# Mutating an antibody Fv against an ACT domain-containing protein

The target was an ACT domain-containing protein from Phycisphaerae, or possibly one domain of it: MFNIDTCTVYNFHLPDHPGVLLAFANRLRTADIPLKALWAQGKSKVDARIRCIPERDPQFRDFAQSAELELNEEIVVYITAIDSGGEFHKLLERIASANININEMQAVNFGGETGWMIWTDEEQIEPLIESIR

The starting binder was an antibody Fv: VH: EVQLQESGPSLVKPSQTLSLTCSVTGDKLKGQDWSWIRKFPGNKLEYMGYIYNKYNIYYHPSLKSRISITRDTSKNQYYLQLNSVTTEDTATYYCARLGLDYWGQGTSVTVSS VL: DIVLTQSPATLSVTPGDSVSLSCRASQSVSQFLHWYQQKSHESPRLLIKYASESMSGIPSRFSGSGSGTDFTLSINSVETEDFGMYFCQQSFDDPSTFGGGTKLEIK

Binder residues are marked HC (heavy chain) or LC (light chain) and numbered sequentially along each chain, not by an antibody scheme. Unmarked residues belong to the target.

The site centered on a helical stretch carrying Asp57, Pro58, Gln59, Arg61 and Asp62. Around it lay loop residues Asp32, Ile33 and Arg56, strand residues including Glu73 and Ile75, and helical Ile125 and Glu126. All structures and binding changes here were computed by a model, not measured.

## Tyrosine in place of LC Asp94

LC Asp94, in CDR-L3, only grazed Arg56. With tyrosine there, predicted affinity rose, and the variant became the running best. The new ring rested against Pro58. Aromatic rings pair well with proline, so the gain probably came from trading a marginal contact for nonpolar packing.

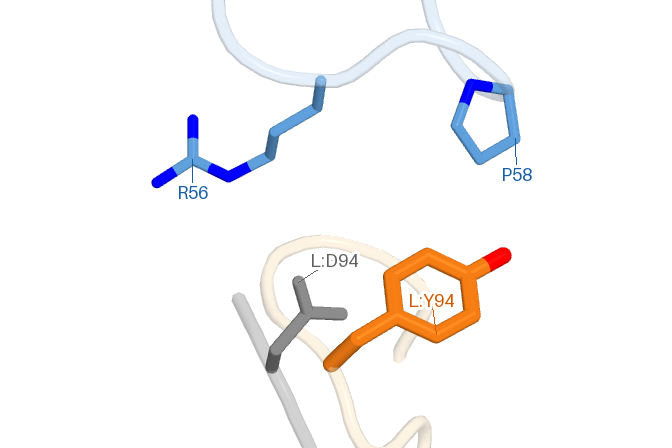
Tyrosine (orange) in place of LC Asp94 (gray), with target residues Arg56 and Pro58 (blue). Dashes in these pictures mark polar contacts in a single prediction; the text goes by what most predictions agree on, which may be fewer bonds.

## Aspartate in place of HC Tyr55, leucine in place of LC Phe92

HC Tyr55, in CDR-H2, lay against Ile75 and Ile125. LC Phe92, in CDR-L3, leaned on Arg56 and made backbone hydrogen bonds to Arg56 and Gln59. Replacing them with aspartate and leucine, respectively, was predicted to diminish binding greatly, and neither mutation was kept.

The variant could not be placed reliably on the target. A charge beside the isoleucines is a plausible cause, but the effects of the two mutations were not separated.

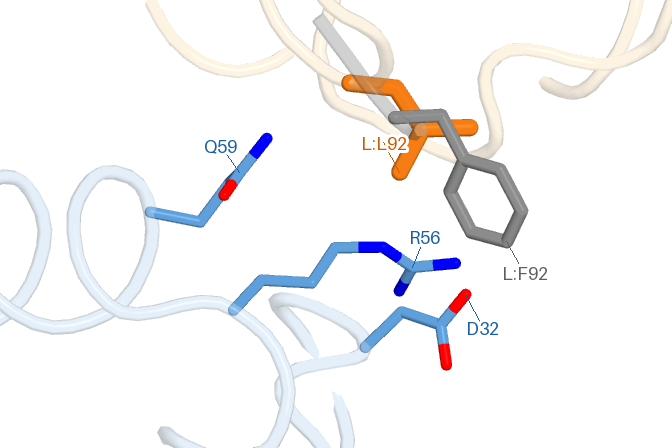
Leucine in place of LC Phe92, with target Asp32, Arg56 and Gln59.

## Histidine in place of HC Tyr52

HC Tyr52, in CDR-H2, packed against Arg61 and Glu73 and hydrogen-bonded to the latter. The histidine variant was superior by the score and was carried forward. It made the same contacts, so these do not explain the gain. Perhaps the smaller polar ring fitted more easily between the charged side chains.

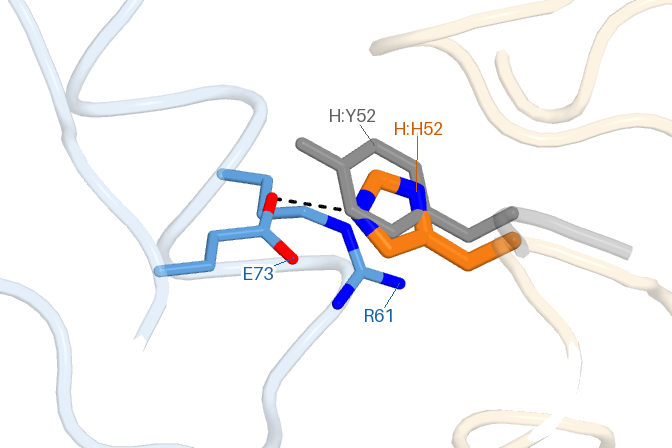
Histidine in place of HC Tyr52, with target Arg61 and Glu73.

## Tryptophan in place of LC Tyr50

In CDR-L2, LC Tyr50 formed a hydrogen bond with Asp62. Tryptophan left predicted affinity about level, so tyrosine stayed. The larger ring lost that bond but lay against Asp62 and Ser66, while LC Lys49 gained a salt bridge to Asp62. These changes may have roughly canceled.

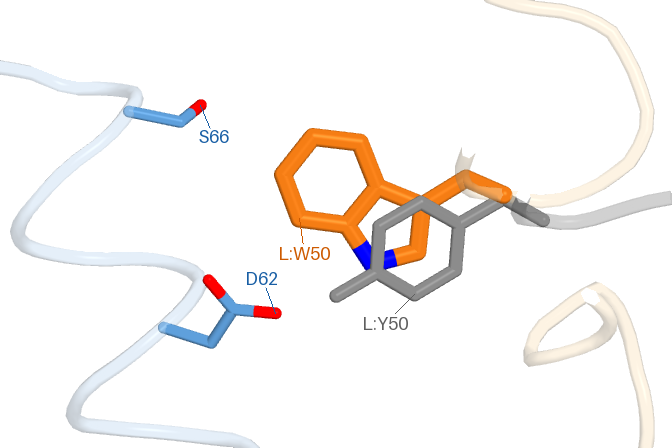
Tryptophan in place of LC Tyr50, with target Asp62 and Ser66.

## Tryptophan in place of LC Tyr94

This mutation enlarged the CDR-L3 ring that sat on Pro58. Predicted affinity fell, and the running best kept LC Tyr94. Tryptophan found no lasting contact with the target. Since tyrosine had outperformed both aspartate and tryptophan, the position seemed to need a ring of suitable size and shape.

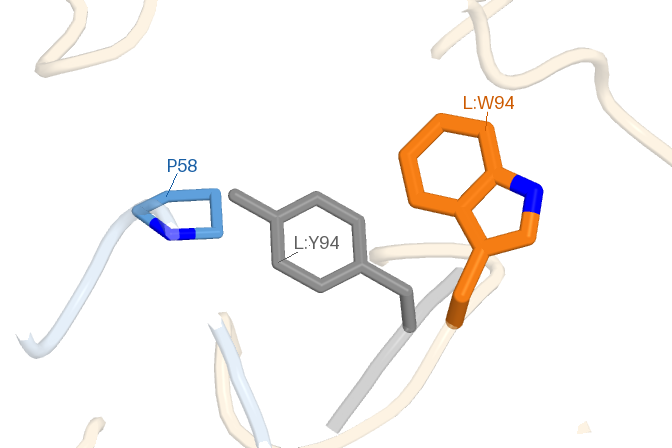
Tryptophan in place of LC Tyr94, with target Pro58.

## Valine in place of HC Leu98

HC Leu98, in CDR-H3, also touched Pro58. Shortening it to valine made little difference to predicted binding, and leucine was retained. Valine no longer reached the target consistently, which suggests that this particular contact with the proline contributed little.

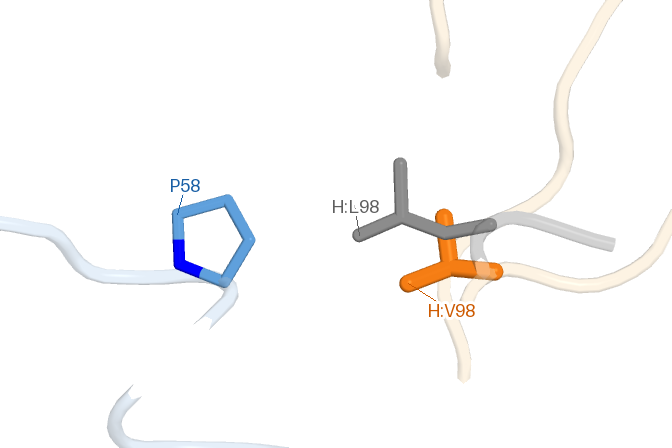
Valine in place of HC Leu98, with target Pro58.

## Lysine in place of LC Gln31, glutamate in place of LC Asp93

LC Gln31, in CDR-L1, hydrogen-bonded to the backbone of Thr30, while LC Asp93, in CDR-L3, brushed Arg56. With lysine and glutamate in their respective places, predicted affinity held about steady, and the pair was not adopted.

Lysine preserved the bond to Thr30, and glutamate had no stable partner. One hydrogen bond donor apparently stood in for another, and the faint Arg56 contact may have been dispensable.

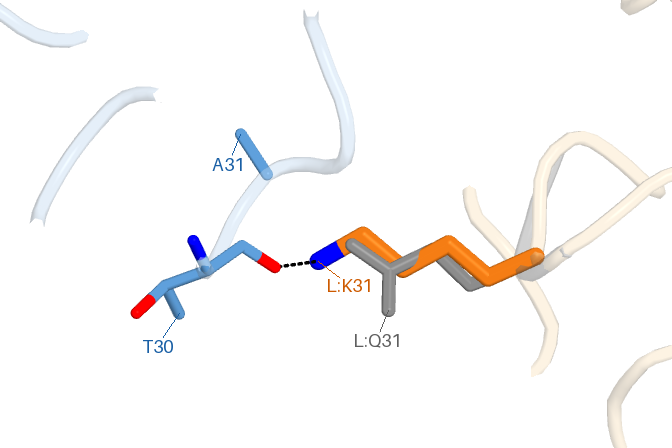
Lysine in place of LC Gln31, with target Thr30 and Ala31.

## Glutamate in place of HC Asn56

HC Asn56, in CDR-H2, made only glancing contact with Thr8, Tyr10, Asp57 and Arg61. Glutamate was predicted to boost binding and joined the running best. It formed a salt bridge with Arg61, although it also came close to the negatively charged Asp57. The attraction presumably outweighed the repulsion.

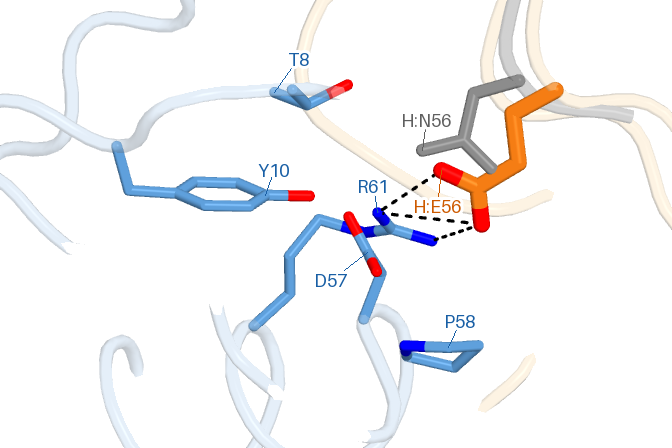
Glutamate in place of HC Asn56, with target Thr8, Tyr10, Asp57, Pro58 and Arg61.

## Arginine in place of HC Glu56

Arginine reversed the charge of the residue that now paired with Arg61 beside Asp57. Predicted affinity decreased sharply, so glutamate remained.

The arginine hydrogen-bonded to Thr6, including its backbone, and lay against Cys7. The binder shifted, however, and both this position's bridge to Arg61 and the one from HC Lys54 to Glu126 disappeared. Repulsion from Arg61 may have redirected the side chain, and its new contacts apparently could not repay the losses.

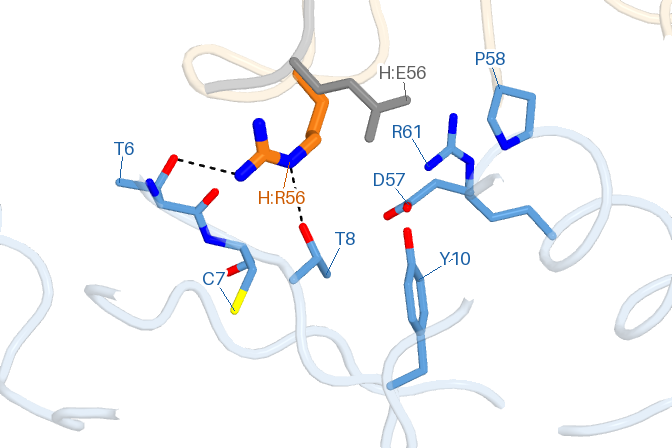
Arginine in place of HC Glu56, with target residues including Thr6, Cys7, Asp57 and Arg61.

## Aspartate in place of HC Tyr55, phenylalanine in place of LC Tyr50

In the running best, HC Tyr55 rested on Thr6, Ile75 and Ile125, and LC Tyr50 hydrogen-bonded to Asp62. The variant with aspartate at the former and phenylalanine at the latter was far inferior by the score and was set aside.

Aspartate held no stable contact, and phenylalanine, lacking a hydroxyl, settled against Phe63. HC Arg97 gained packing and a hydrogen bond with Gln65, and HC Asp33 packed against Arg61. Meanwhile, HC Lys54 lost Glu126, and LC Gln31 lost a hydrogen bond it had been making to the Ala31 backbone. Suspicion fell on the aspartate, common to both paired variants at this position, though it was not isolated.

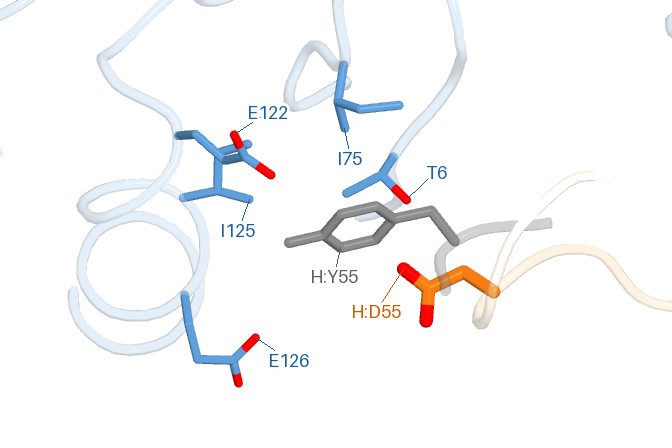
Aspartate in place of HC Tyr55, with target Thr6, Ile75, Glu122, Ile125 and Glu126.

## Threonine in place of HC Lys54

HC Lys54, in CDR-H2, supplied the salt bridge to Glu126. Predicted affinity fell with threonine, and lysine was kept. The short, neutral side chain made no persistent contact. LC Ser30 gained packing against Asp32, but that was probably too little to replace the charge pair.

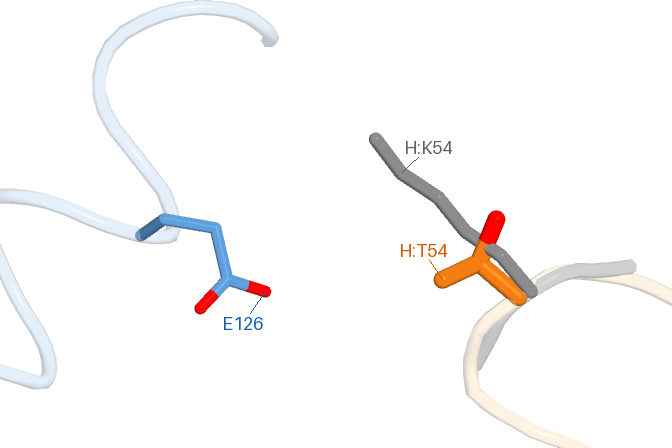
Threonine in place of HC Lys54, with target Glu126.

## Aspartate in place of LC Ser30

LC Ser30, in CDR-L1, hydrogen-bonded to Asp32. Aspartate brought a large decrease in predicted affinity and was dropped. It pressed against Asp32, putting like charges together where a hydrogen bond had been, and LC Gln31 lost its bond to the Ala31 backbone. Repulsion was the likely cause. Unlike HC Glu56, this carboxylate had no salt bridge to compensate.

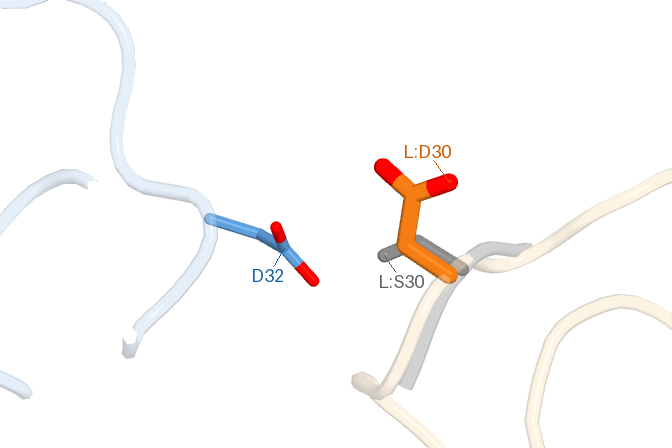
Aspartate in place of LC Ser30, with target Asp32.

## Tyrosine in place of HC Asp33

HC Asp33, in CDR-H1, had formed a salt bridge with Arg61 from the start. Tyrosine was predicted to diminish binding severely, leaving the running best unchanged. No trustworthy binding orientation emerged, so the new contacts are unknown. The lost charge, the added bulk or both could have been responsible.

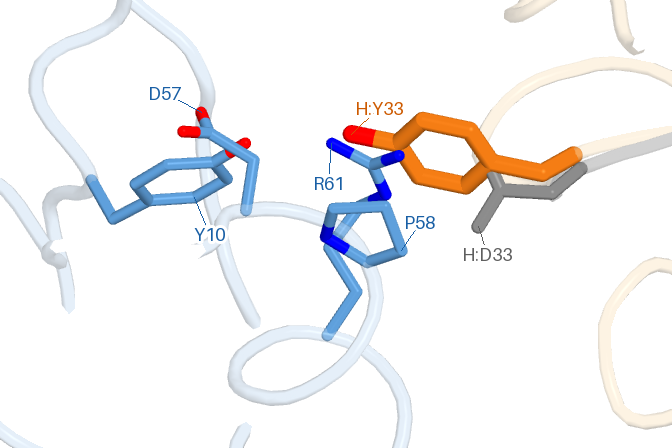
Tyrosine in place of HC Asp33, overlaid on the earlier design's pose, with target Tyr10, Asp57, Pro58 and Arg61.

## Asparagine in place of HC Tyr55

Here the ring covering Thr6, Ile75 and Ile125 gave way to asparagine, with no accompanying mutation. Predicted affinity fell steeply, and tyrosine stayed.

Asparagine did not engage the target steadily, and the links from HC Lys54 to Glu126 and from LC Gln31 to Ala31 were lost. Because asparagine is neutral, charge alone could not explain the results at this position. More likely, small polar side chains failed to cover the hydrophobic patch.

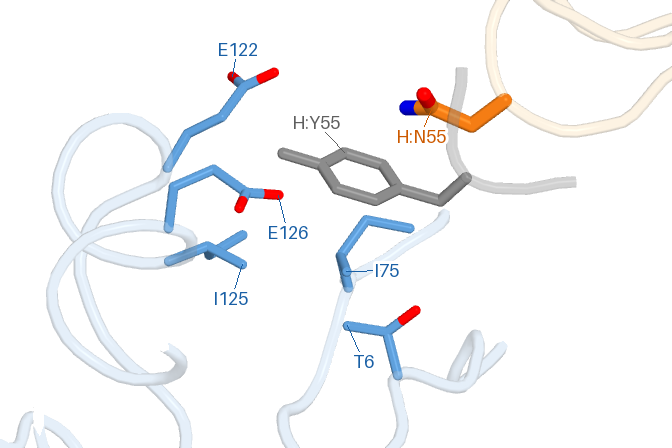
Asparagine in place of HC Tyr55, with target Thr6, Ile75, Glu122, Ile125 and Glu126.

## Serine in place of HC Gly99, glycine in place of HC Asp101

Neither of these CDR-H3 residues had a regular partner on the target. With both mutations, predicted affinity increased, and the variant became the running best.

HC Ser99 just skimmed Asp62, HC Gly101 made no lasting contact, and HC Leu98 came away from Pro58. These contacts do not account for the gain. A change in loop shape or the removal of a negative charge facing an acidic site might, but neither mutation can be credited alone.

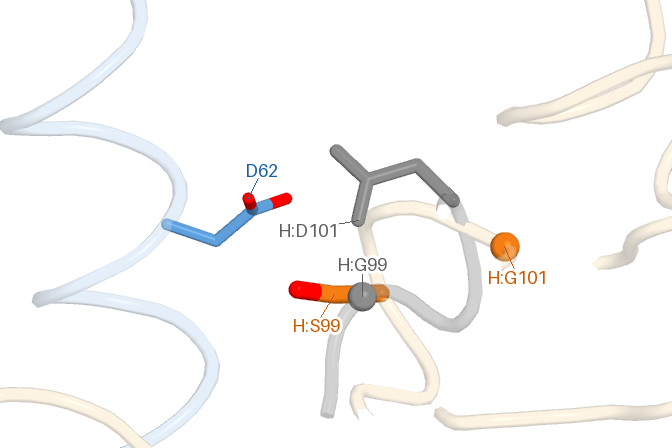
Serine in place of HC Gly99 and glycine in place of HC Asp101, with target Asp62.

## The resulting design

The best design overall was: VH: EVQLQESGPSLVKPSQTLSLTCSVTGDKLKGQDWSWIRKFPGNKLEYMGYIHNKYEIYYHPSLKSRISITRDTSKNQYYLQLNSVTTEDTATYYCARLSLGYWGQGTSVTVSS VL: DIVLTQSPATLSVTPGDSVSLSCRASQSVSQFLHWYQQKSHESPRLLIKYASESMSGIPSRFSGSGSGTDFTLSINSVETEDFGMYFCQQSFDYPSTFGGGTKLEIK

It carried LC Tyr94, HC His52, HC Glu56, HC Ser99 and HC Gly101. It was far superior to the start by the score, and its interface was predicted with confidence.

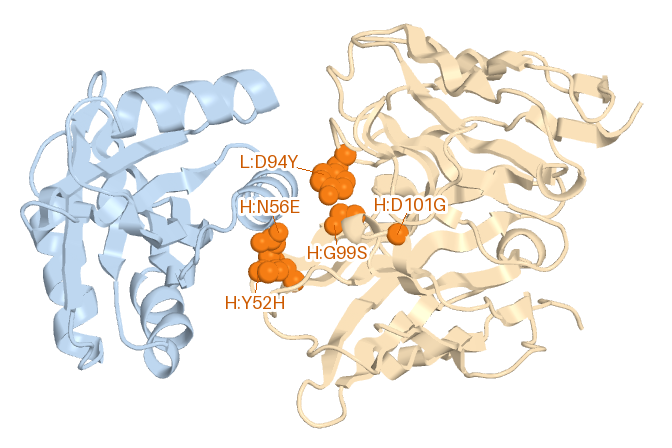
The final complex, with the target pale blue, the binder pale orange and side chains that differ from the start as orange spheres.

## What this target wants from a binder

The predictions favored matched charges: acidic side chains at HC 33 and HC 56 for Arg61, and lysine at HC 54 for Glu126. They also favored well-fitted rings, with tyrosine at HC 55 over Ile75 and Ile125, tyrosine at LC 94 on Pro58, and histidine at HC 52 against Arg61 and Glu73.

On the light chain, a small neutral hydrogen bond donor at LC 30 suited Asp32. The final model also had LC Phe32 against Asp32, Ile33 and Gln59, backbone bonds from LC Ser91 and LC Phe92 to Gln59, and LC Lys49 and LC Tyr50 engaging Asp62. Conservative changes at LC 50 and HC 98 were tolerated.

The predictions argued against small polar residues at HC 55, arginine at HC 56, tyrosine at HC 33, a negative charge at LC 30, an oversized ring at LC 94, and giving up the salt bridge at HC 54.